# Nanobody variants against isomerase mll1393

The target is the uncharacterized isomerase mll1393 from Mesorhizobium japonicum.

Target sequence: MQTRNYLLYDVFTTERLAGNPLAVVLDCKGLDTIAMQAIAREFNLSETVFVLPPDNPKHKNRIRIFTPDYEMPFAGHPTVGSAIALAELAGESGAGIFVLEENIGPVRCAVSRHDGAAFAEFDLAKLPEPLQLEADPQAIGAALGLAPHEIGFENHRVAFWSAGVPYVTIPVANLEAAGRIRLDNQAWSELAPRKSEWAFASPYVYCRETVNHESAFHVRMIVPGTPSYEDPATGSAAAAFAGAIMHFDAPTDGISQLWIEQGLEMGRPSRIRLELTVQGGKLASARIGGHAVKVADGKLFI

Starting nanobody, the first parent: ELQLVESGGGLVQAGGSLTVSCAASAFKFNRYVMGWSRQAPGKERELVAGISSGGSTYYADTVKGRFTISRDNAKNTLYLQMNSLKPEDTAMYYCARDNMGQYKYPRFDYWGQGTQVTVSG

Modelled complex:
């Protein structure tokens, strides 16, 4: 009988029972891939993290990231949550920088305290790139249950961006429009671009009007499916969205920090911080960051 | 109404070959991941093969190298060529459509009535 300790964190939140939940399984040397996948399915959260010794002794740890169905090379909220959880487990309360080894490669994480709560951020390994969108923006709006005049605001238009995982970025007029969206999966499947040969890209709906005055944007991300699933906080989508912000808002040179609120409609309020470093009118680097809070711990008997 | 109609099943000797096909109607066939699942008596349904809208393929380990999935988008037809058949390939074969989710491989949520393949010997 072997046991493994685990932690449960809520990520992209300072409040328990909000944000995007993450299971962090400790001391995973000796678990094979089949066992890790089975444990991730048992937790049945968006992702489960498995903590391993690093290959390079100067690095903090290696982590492997699993959905209930497959392993991912990298994911945003697991990286933020793991960085905070590992720093707290080590008793590290001050500012610190360390590297987490992920299948995509080493990820440099900065952990600190921000507004009295644990905060972590990491540099994007890949900056957002535009992708060609063949679908009619009005048809995209109809698939969300919105009228043509509710799609777009200012100079923002429907676009397709990727910083690794592609998303259809869909500006909508205001909070009222965002609150009414309901994905028609059949309509979406007939018009959406693909994120892979096996799956359609997800809609990432955003507007300038926000519930929290500190937020730059209000967003919703719906994973198509039968049934569809609304994600409380989507780091990879915020990374892609940085491309839309650069393209449509064209922030001036320097460092901009933006809070993006998500998950409010589905009942798990979340906040993602997007940091953009602009040089010569172009995105030179970007960071995804946020808070996380411990919710529970326990033992797996495996 | 959406329909997946399988045909081409039958009795075949071990080592033989058989092609099953599936006629699809009432949806935009070329946009969907399609596939084949099978169910032997007393066993759970298992994925056999899948094919993306762009033609990329996936095979279960038990059939890889022996079975070939293909599609003809002009005819809204899905095919499974089965070679080197074994008695353990005996099953009801179902044409399937994947409504697409967040998975990196097909997960089917709609099936036809099936066509029986029986491998003797």
């Amino acid at each position: 009988m072997q046991t493994r300790n685990y932690l449960l964190y809520d990520v992209f939140t300072t409040e328990r029972l909000a944000g995007n939940p993450l299971a962090v399984v400790l001391d995973c040397k000796g678990l094979d891939t089949i066992a890790m996948q089975a444990i991730a399915r048992e937790f049945n959260l968006s992702e489960t993290v498995f903590v391993l010794p690093p290959d390079n002794p100067k690095h903090k740890n290696r982590i492997r990231i699993f959905t209930p169905d497959y392993e991912m090379p990298f994911a945003g909220h697991p990286t933020v949550g793991s960085a905070i959880a590992l720093a707290e487990l080590a008793g590290e309360s001050g500012a610190g920088i360390f590297v987490l080894e992920e299948n995509i490669g080493p990820v440099r994480c900065a952990v600190s305290r921000h507004d009295g709560a644990a905060f972590a951020e990491f540099d994007l390994a890949k900056l957002p790139e535009p992708l060609q969108l063949e679908a009619d923006p009005q048809a995209i709006g109809a698939a969300l249950g919105l009228a043509p005049h509710e799609i777009g605001f200012e100079n923002h238009r429907v676009a397709f961006w990727s910083a690794g995982v592609p998303y259809v970025t869909i500006p909508v007029a205001n909070l009222e429009a965002a609150g009414r969206i309901r994905l028609d999966n059949q309509a979406w499947s007939e018009l959406a671009p693909r994120k892979s040969e096996w799956a359609f890209a997800s809609p990432y709906v955003y507007c300038r009007e926000t519930v929290n005055h500190e937020s730059a944007f209000h967003v919703r991300m719906i994973v198509p499916g039968t049934p569809s699933y609304e994600d409380p906080a989507t780091g990879s989508a915020a990374a892609a969205f940085a491309g839309a912000i650069m393209h449509f808002d064209a922030p001036t040179d320097g460092i901009s920090q933006l809070w993006i609120e998500q998950g409010l409609e589905m009942g798990r309020p979340s906040r993602i911080r997007l940091e953009l470093t602009v040089q010569g009118g172009k995105l030179a680097s970007a960071r995804i960051g946020g808070h996380a809070v411990k919710v529970a711990d326990g033992k797996l008997f495996i | 109404e959406l329909q997946l109609v399988e045909s081409g099943g039958g009795l075949v000797q071990a080592g033989g070959s058989l092609t099953v096909s599936c006629a699809a109607s009432a949806f935009k066939f070329n946009r969907y991941v399609m596939g084949w699942s099978r169910q032997a008596p007393g066993k759970e349904r298992e994925l056999v093969a899948g094919i993306s809208s762009g033609g990329s393929t996936y095979y279960a380990d038990t059939v890889k190298g022996r079975f070939t999935i293909s599609r003809d988008n002009a005819k809204n037809t899905l095919y499974l060529q089965m070679n080197s058949l074994k008695p353990e390939d005996t099953a009801m074969y179902y044409c399937a459509r994947d409504n697409m989710g967040q998975y990196k491989y097909p997960r089917f949520d709609y099936w036809g009535q099936g066509t029986q393949v029986t491998v003797s010997g």

All structures and binding outcomes here are computed predictions, not measurements.

## 1. K104M

The binder's K104, in CDR3, rests against target Y70. What does K104M do?

Prediction: Binding is expected to weaken, and the parent stays. The variant cannot be placed reliably on the target, so contacts offer no explanation.

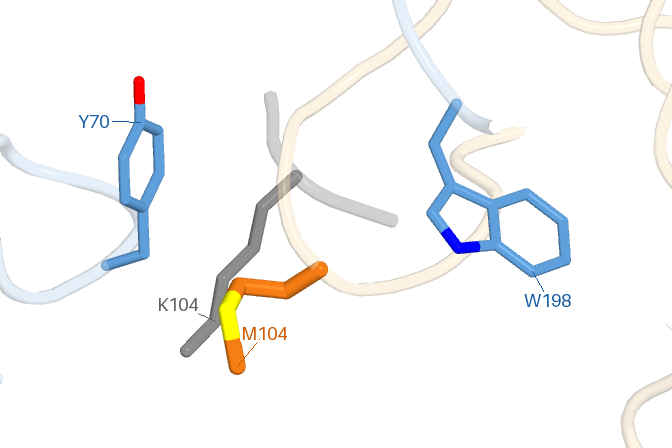
K104M beside target Y70 and W198, with the old side chain gray, the new one orange and target residues blue. Each close-up shows one of several predicted models, with close polar atoms joined by dashes; the description keeps to bonds found in a majority of the models.

## 2. K104L

How does K104L, a branched replacement for the same lysine beside target Y70, fare?

Prediction: The modelled interface deteriorates, again without a trustworthy pose, and lysine remains. This position may be poorly suited to purely hydrophobic side chains.

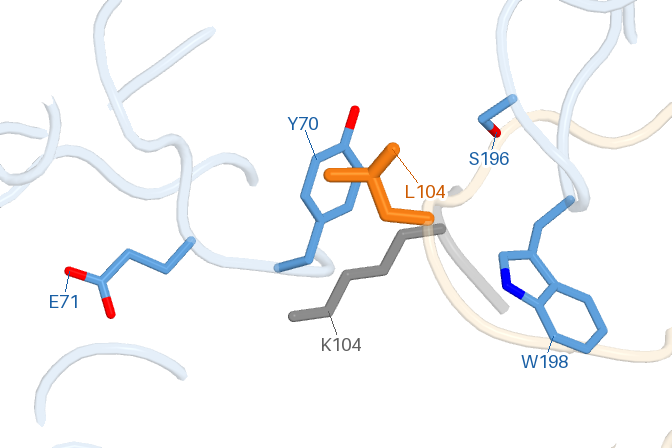
K104L with target Y70, E71, S196 and W198.

## 3. M100L

In CDR3, the binder's M100 lies against target F200. What follows from M100L?

Prediction: Predicted binding is weaker, so methionine stays. No dependable binding arrangement emerges, leaving the cause open.

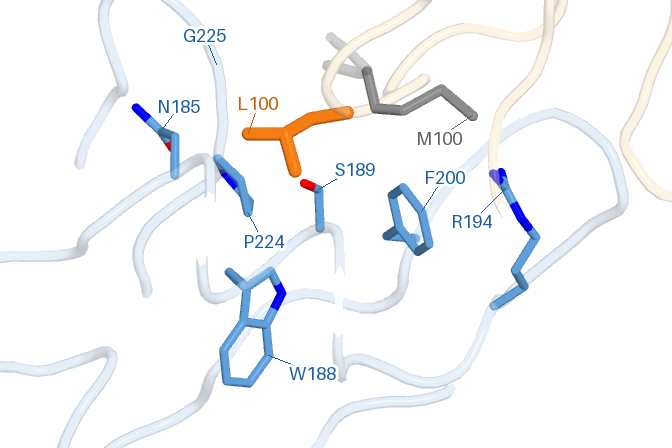
M100L among target residues including N185, F200 and P224.

## 4. K104D

What if K104D reverses the charge of the binder lysine touching target Y70?

Prediction: The modelled interface improves, and this variant becomes the parent. D104 meets target K195, whose positive charge probably suits an acidic neighbor. Binder N99 and Q102 gain hydrogen bonds to the target backbone at T226 and P227, respectively, while binder Y105 takes over from Y103 in packing against target D69.

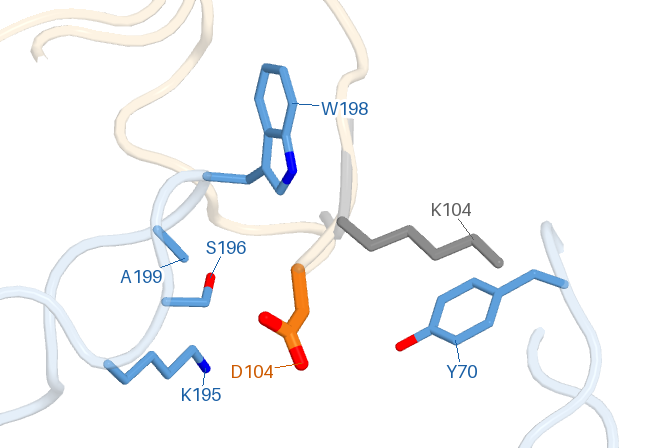
K104D with target Y70, K195 and S196.

## 5. M100G

Binder M100 now touches target N185, W188, S189, F200, P224 and G225, and shares a backbone hydrogen bond with F200. What happens when M100G removes its side chain?

Prediction: Modelled binding weakens, and the parent is retained. Glycine only grazes the site, and binder N99 loses its contacts with target G225 and T226. This surface apparently needs a side chain to cover it.

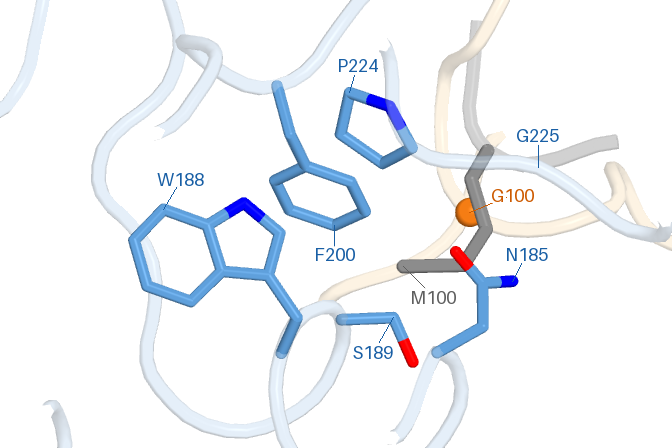
M100G with target N185, S189, F200 and P224.

## 6. M100V

How does M100V, which is short and branched, compare with that broadly packed methionine?

Prediction: The modelled interface deteriorates, so valine is dropped. It packs against only target N185 and G225 and lacks the backbone bond to F200, suggesting that hydrophobicity without reach is insufficient.

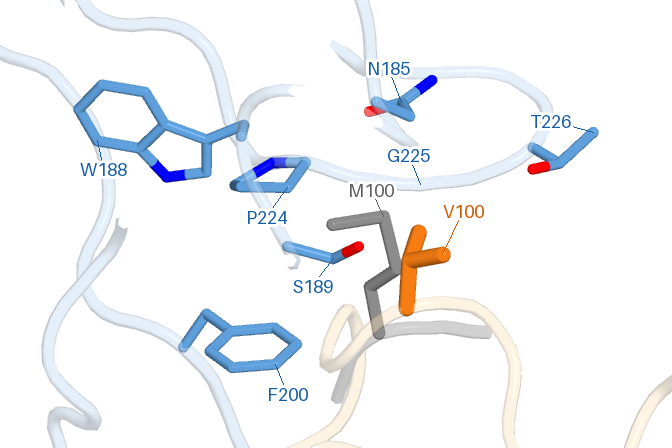
M100V with target N185, F200 and G225.

## 7. M100Y

M100Y puts an aromatic ring in place of the methionine spanning target N185, F200 and G225. What is the effect?

Prediction: Predicted binding is much stronger, making this the parent. Y100 lies against target N185, Q186, G225 and T226, and binder G101 now supplies the backbone hydrogen bond to target F200. The long, flat side chain plausibly bridges the target's helix and loop more effectively.

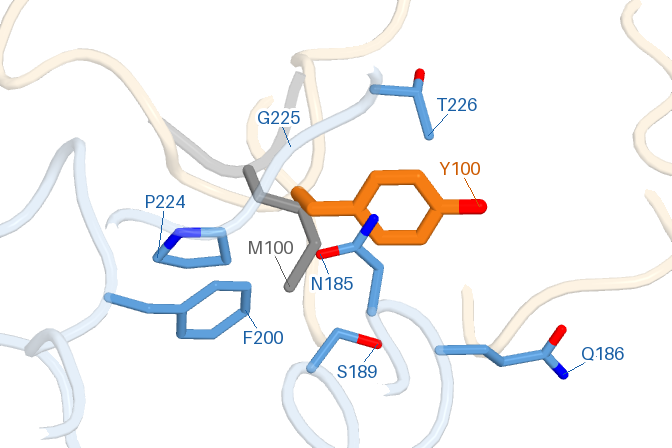
M100Y with target N185, Q186, G225 and T226.

## 8. A26Y

The binder's A26, in CDR1, just brushes target Q186. Does the bulk of A26Y matter?

Prediction: The modelled interface is essentially unchanged, and alanine stays. Tyrosine also makes only glancing contact with Q186, probably because this position is peripheral.

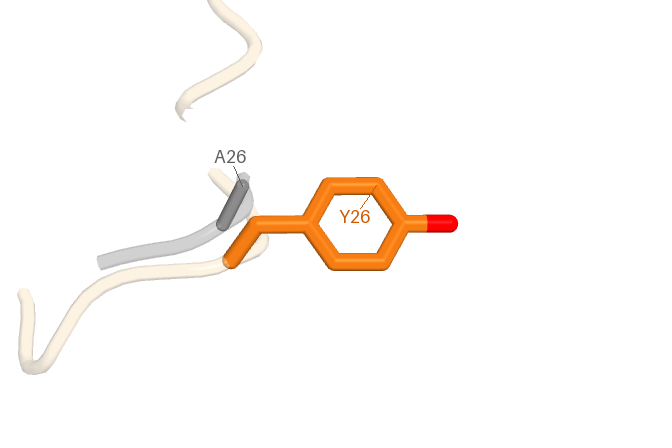
A26Y, with no target residue near enough to draw.

## 9. Q102R

In CDR3, binder Q102 leans on target P224 and hydrogen-bonds to the backbone of P224 and P227. What does Q102R change?

Prediction: Computed binding strengthens, and R102 is carried forward. Arginine makes the same contacts, so these do not explain the gain.

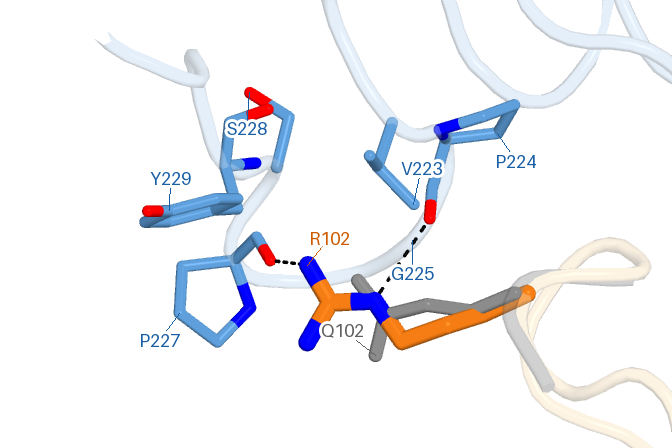
Q102R beside the target loop containing P224 and P227.

## 10. G101S

Binder G101, also in CDR3, pairs its backbone with that of target F200. What comes of adding a side chain through G101S?

Prediction: The modelled interface deteriorates sharply, so glycine remains. Serine keeps the backbone bond, hydrogen-bonds to target R194 and touches A199 and F200. However, binder R31 loses target F200, and binder N99 loses target G225 and its backbone bond to T226. Even a small side chain may force the loop to shift.

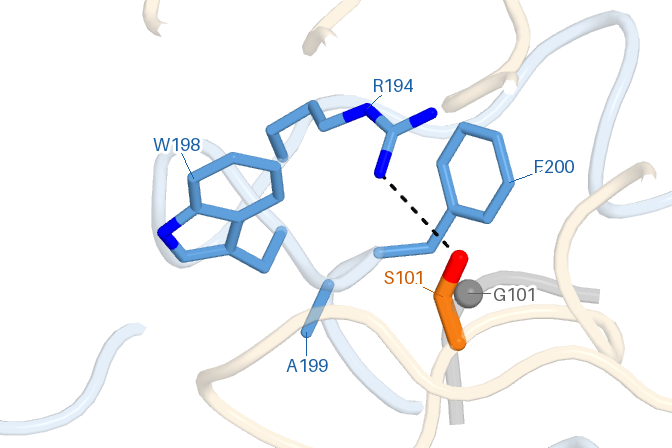
G101S with target R194, A199 and F200.

## 11. V33G and N99H

Binder V33, in CDR1, contacts target W198, while binder N99, in CDR3, touches target G225 and bonds to the T226 backbone. How do V33G and N99H fare together?

Prediction: Predicted binding is weaker, and neither is kept. H99 preserves the asparagine's contacts and adds packing against T226, but G33 loses W198. Hydrogen bonds from binder S56 to target E197 and binder R102 to target P224 also disappear. Uncovering the tryptophan may be costly, though the replacements' effects cannot be separated.

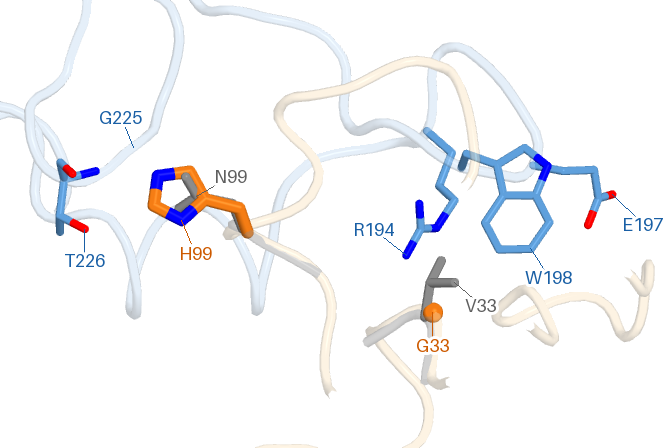
V33G and N99H with target W198, G225 and T226.

## 12. A26G and V33A

Binder A26 skims target Q186, and binder V33 rests on target W198. What if A26G and V33A shorten both?

Prediction: The modelled interface improves slightly, and both enter the parent. G26 still skims Q186, and A33 still reaches W198, suggesting that a methyl group suffices there. The contacts neither explain the small gain nor assign it to one replacement.

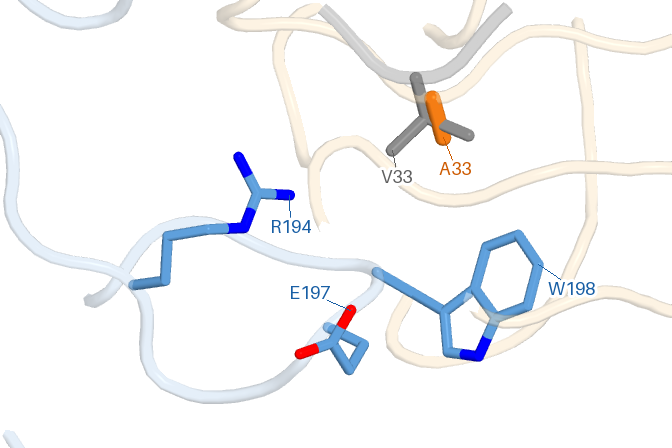
V33A with target R194, E197 and W198.

## 13. S56K

In CDR2, binder S56 touches and hydrogen-bonds to target E197. How does the positive charge of S56K play out?

Prediction: Expected binding is about the same, so serine stays. Lysine touches E197 with neither a hydrogen bond nor a salt bridge. New packing between binder Y58 and target W198 may offset the lost bond.

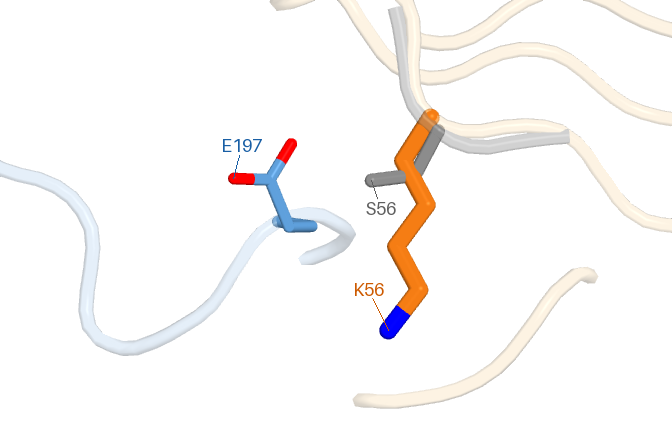
S56K beside target E197.

## 14. D104Q and Y105Q

In CDR3, binder D104 contacts target K195 and hydrogen-bonds to S196, while binder Y105 lies against target D69 and Y70, hydrogen-bonding to D69. What do D104Q and Y105Q do together?

Prediction: Predicted binding weakens, and the parent stands. Q104 still touches K195 and Q105 still touches Y70, but the bonds to S196 and D69 vanish. Losing those bonds, the charge or the ring could each contribute, so neither replacement can be blamed alone.

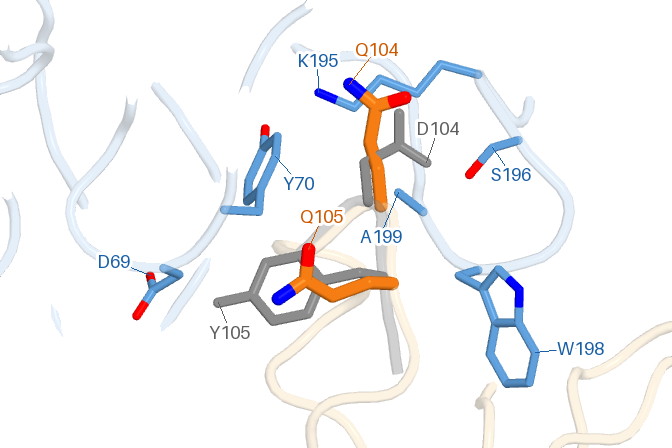
D104Q and Y105Q with target D69, Y70, K195 and S196.

## What does this target want from a binder?

The best design is variant 12, carrying A26G, V33A, M100Y, Q102R and K104D, with predicted binding far stronger than the starting nanobody's.

Final sequence: ELQLVESGGGLVQAGGSLTVSCAASGFKFNRYAMGWSRQAPGKERELVAGISSGGSTYYADTVKGRFTISRDNAKNTLYLQMNSLKPEDTAMYYCARDNYGRYDYPRFDYWGQGTQVTVSG

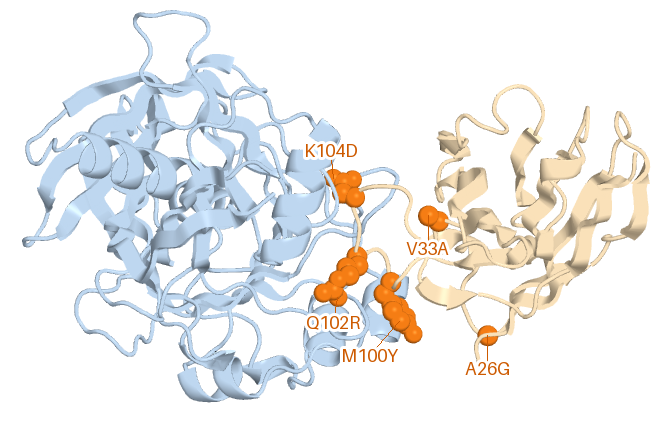
The final complex, with the target pale blue, the binder pale orange and side chains that differ from the start as orange spheres.

The predictions favor an interface carried largely by the binder's CDR3: tyrosine at 100 to span the target's helix and loop, glycine at 101 against target F200, arginine at 102 beside target P224, and aspartate at 104 near target K195. The favored design also keeps binder Y105 and R107 on target D69, a small hydrophobic side chain at 33 on target W198, and CDR2 serines bonded to target E197.

On the binder, the predictions disfavor leucine, valine or glycine at 100, methionine or leucine at 104, and especially serine at 101. They also disfavor V33G paired with N99H, and D104Q paired with Y105Q. Tyrosine at 26 and lysine at 56 bring no predicted benefit.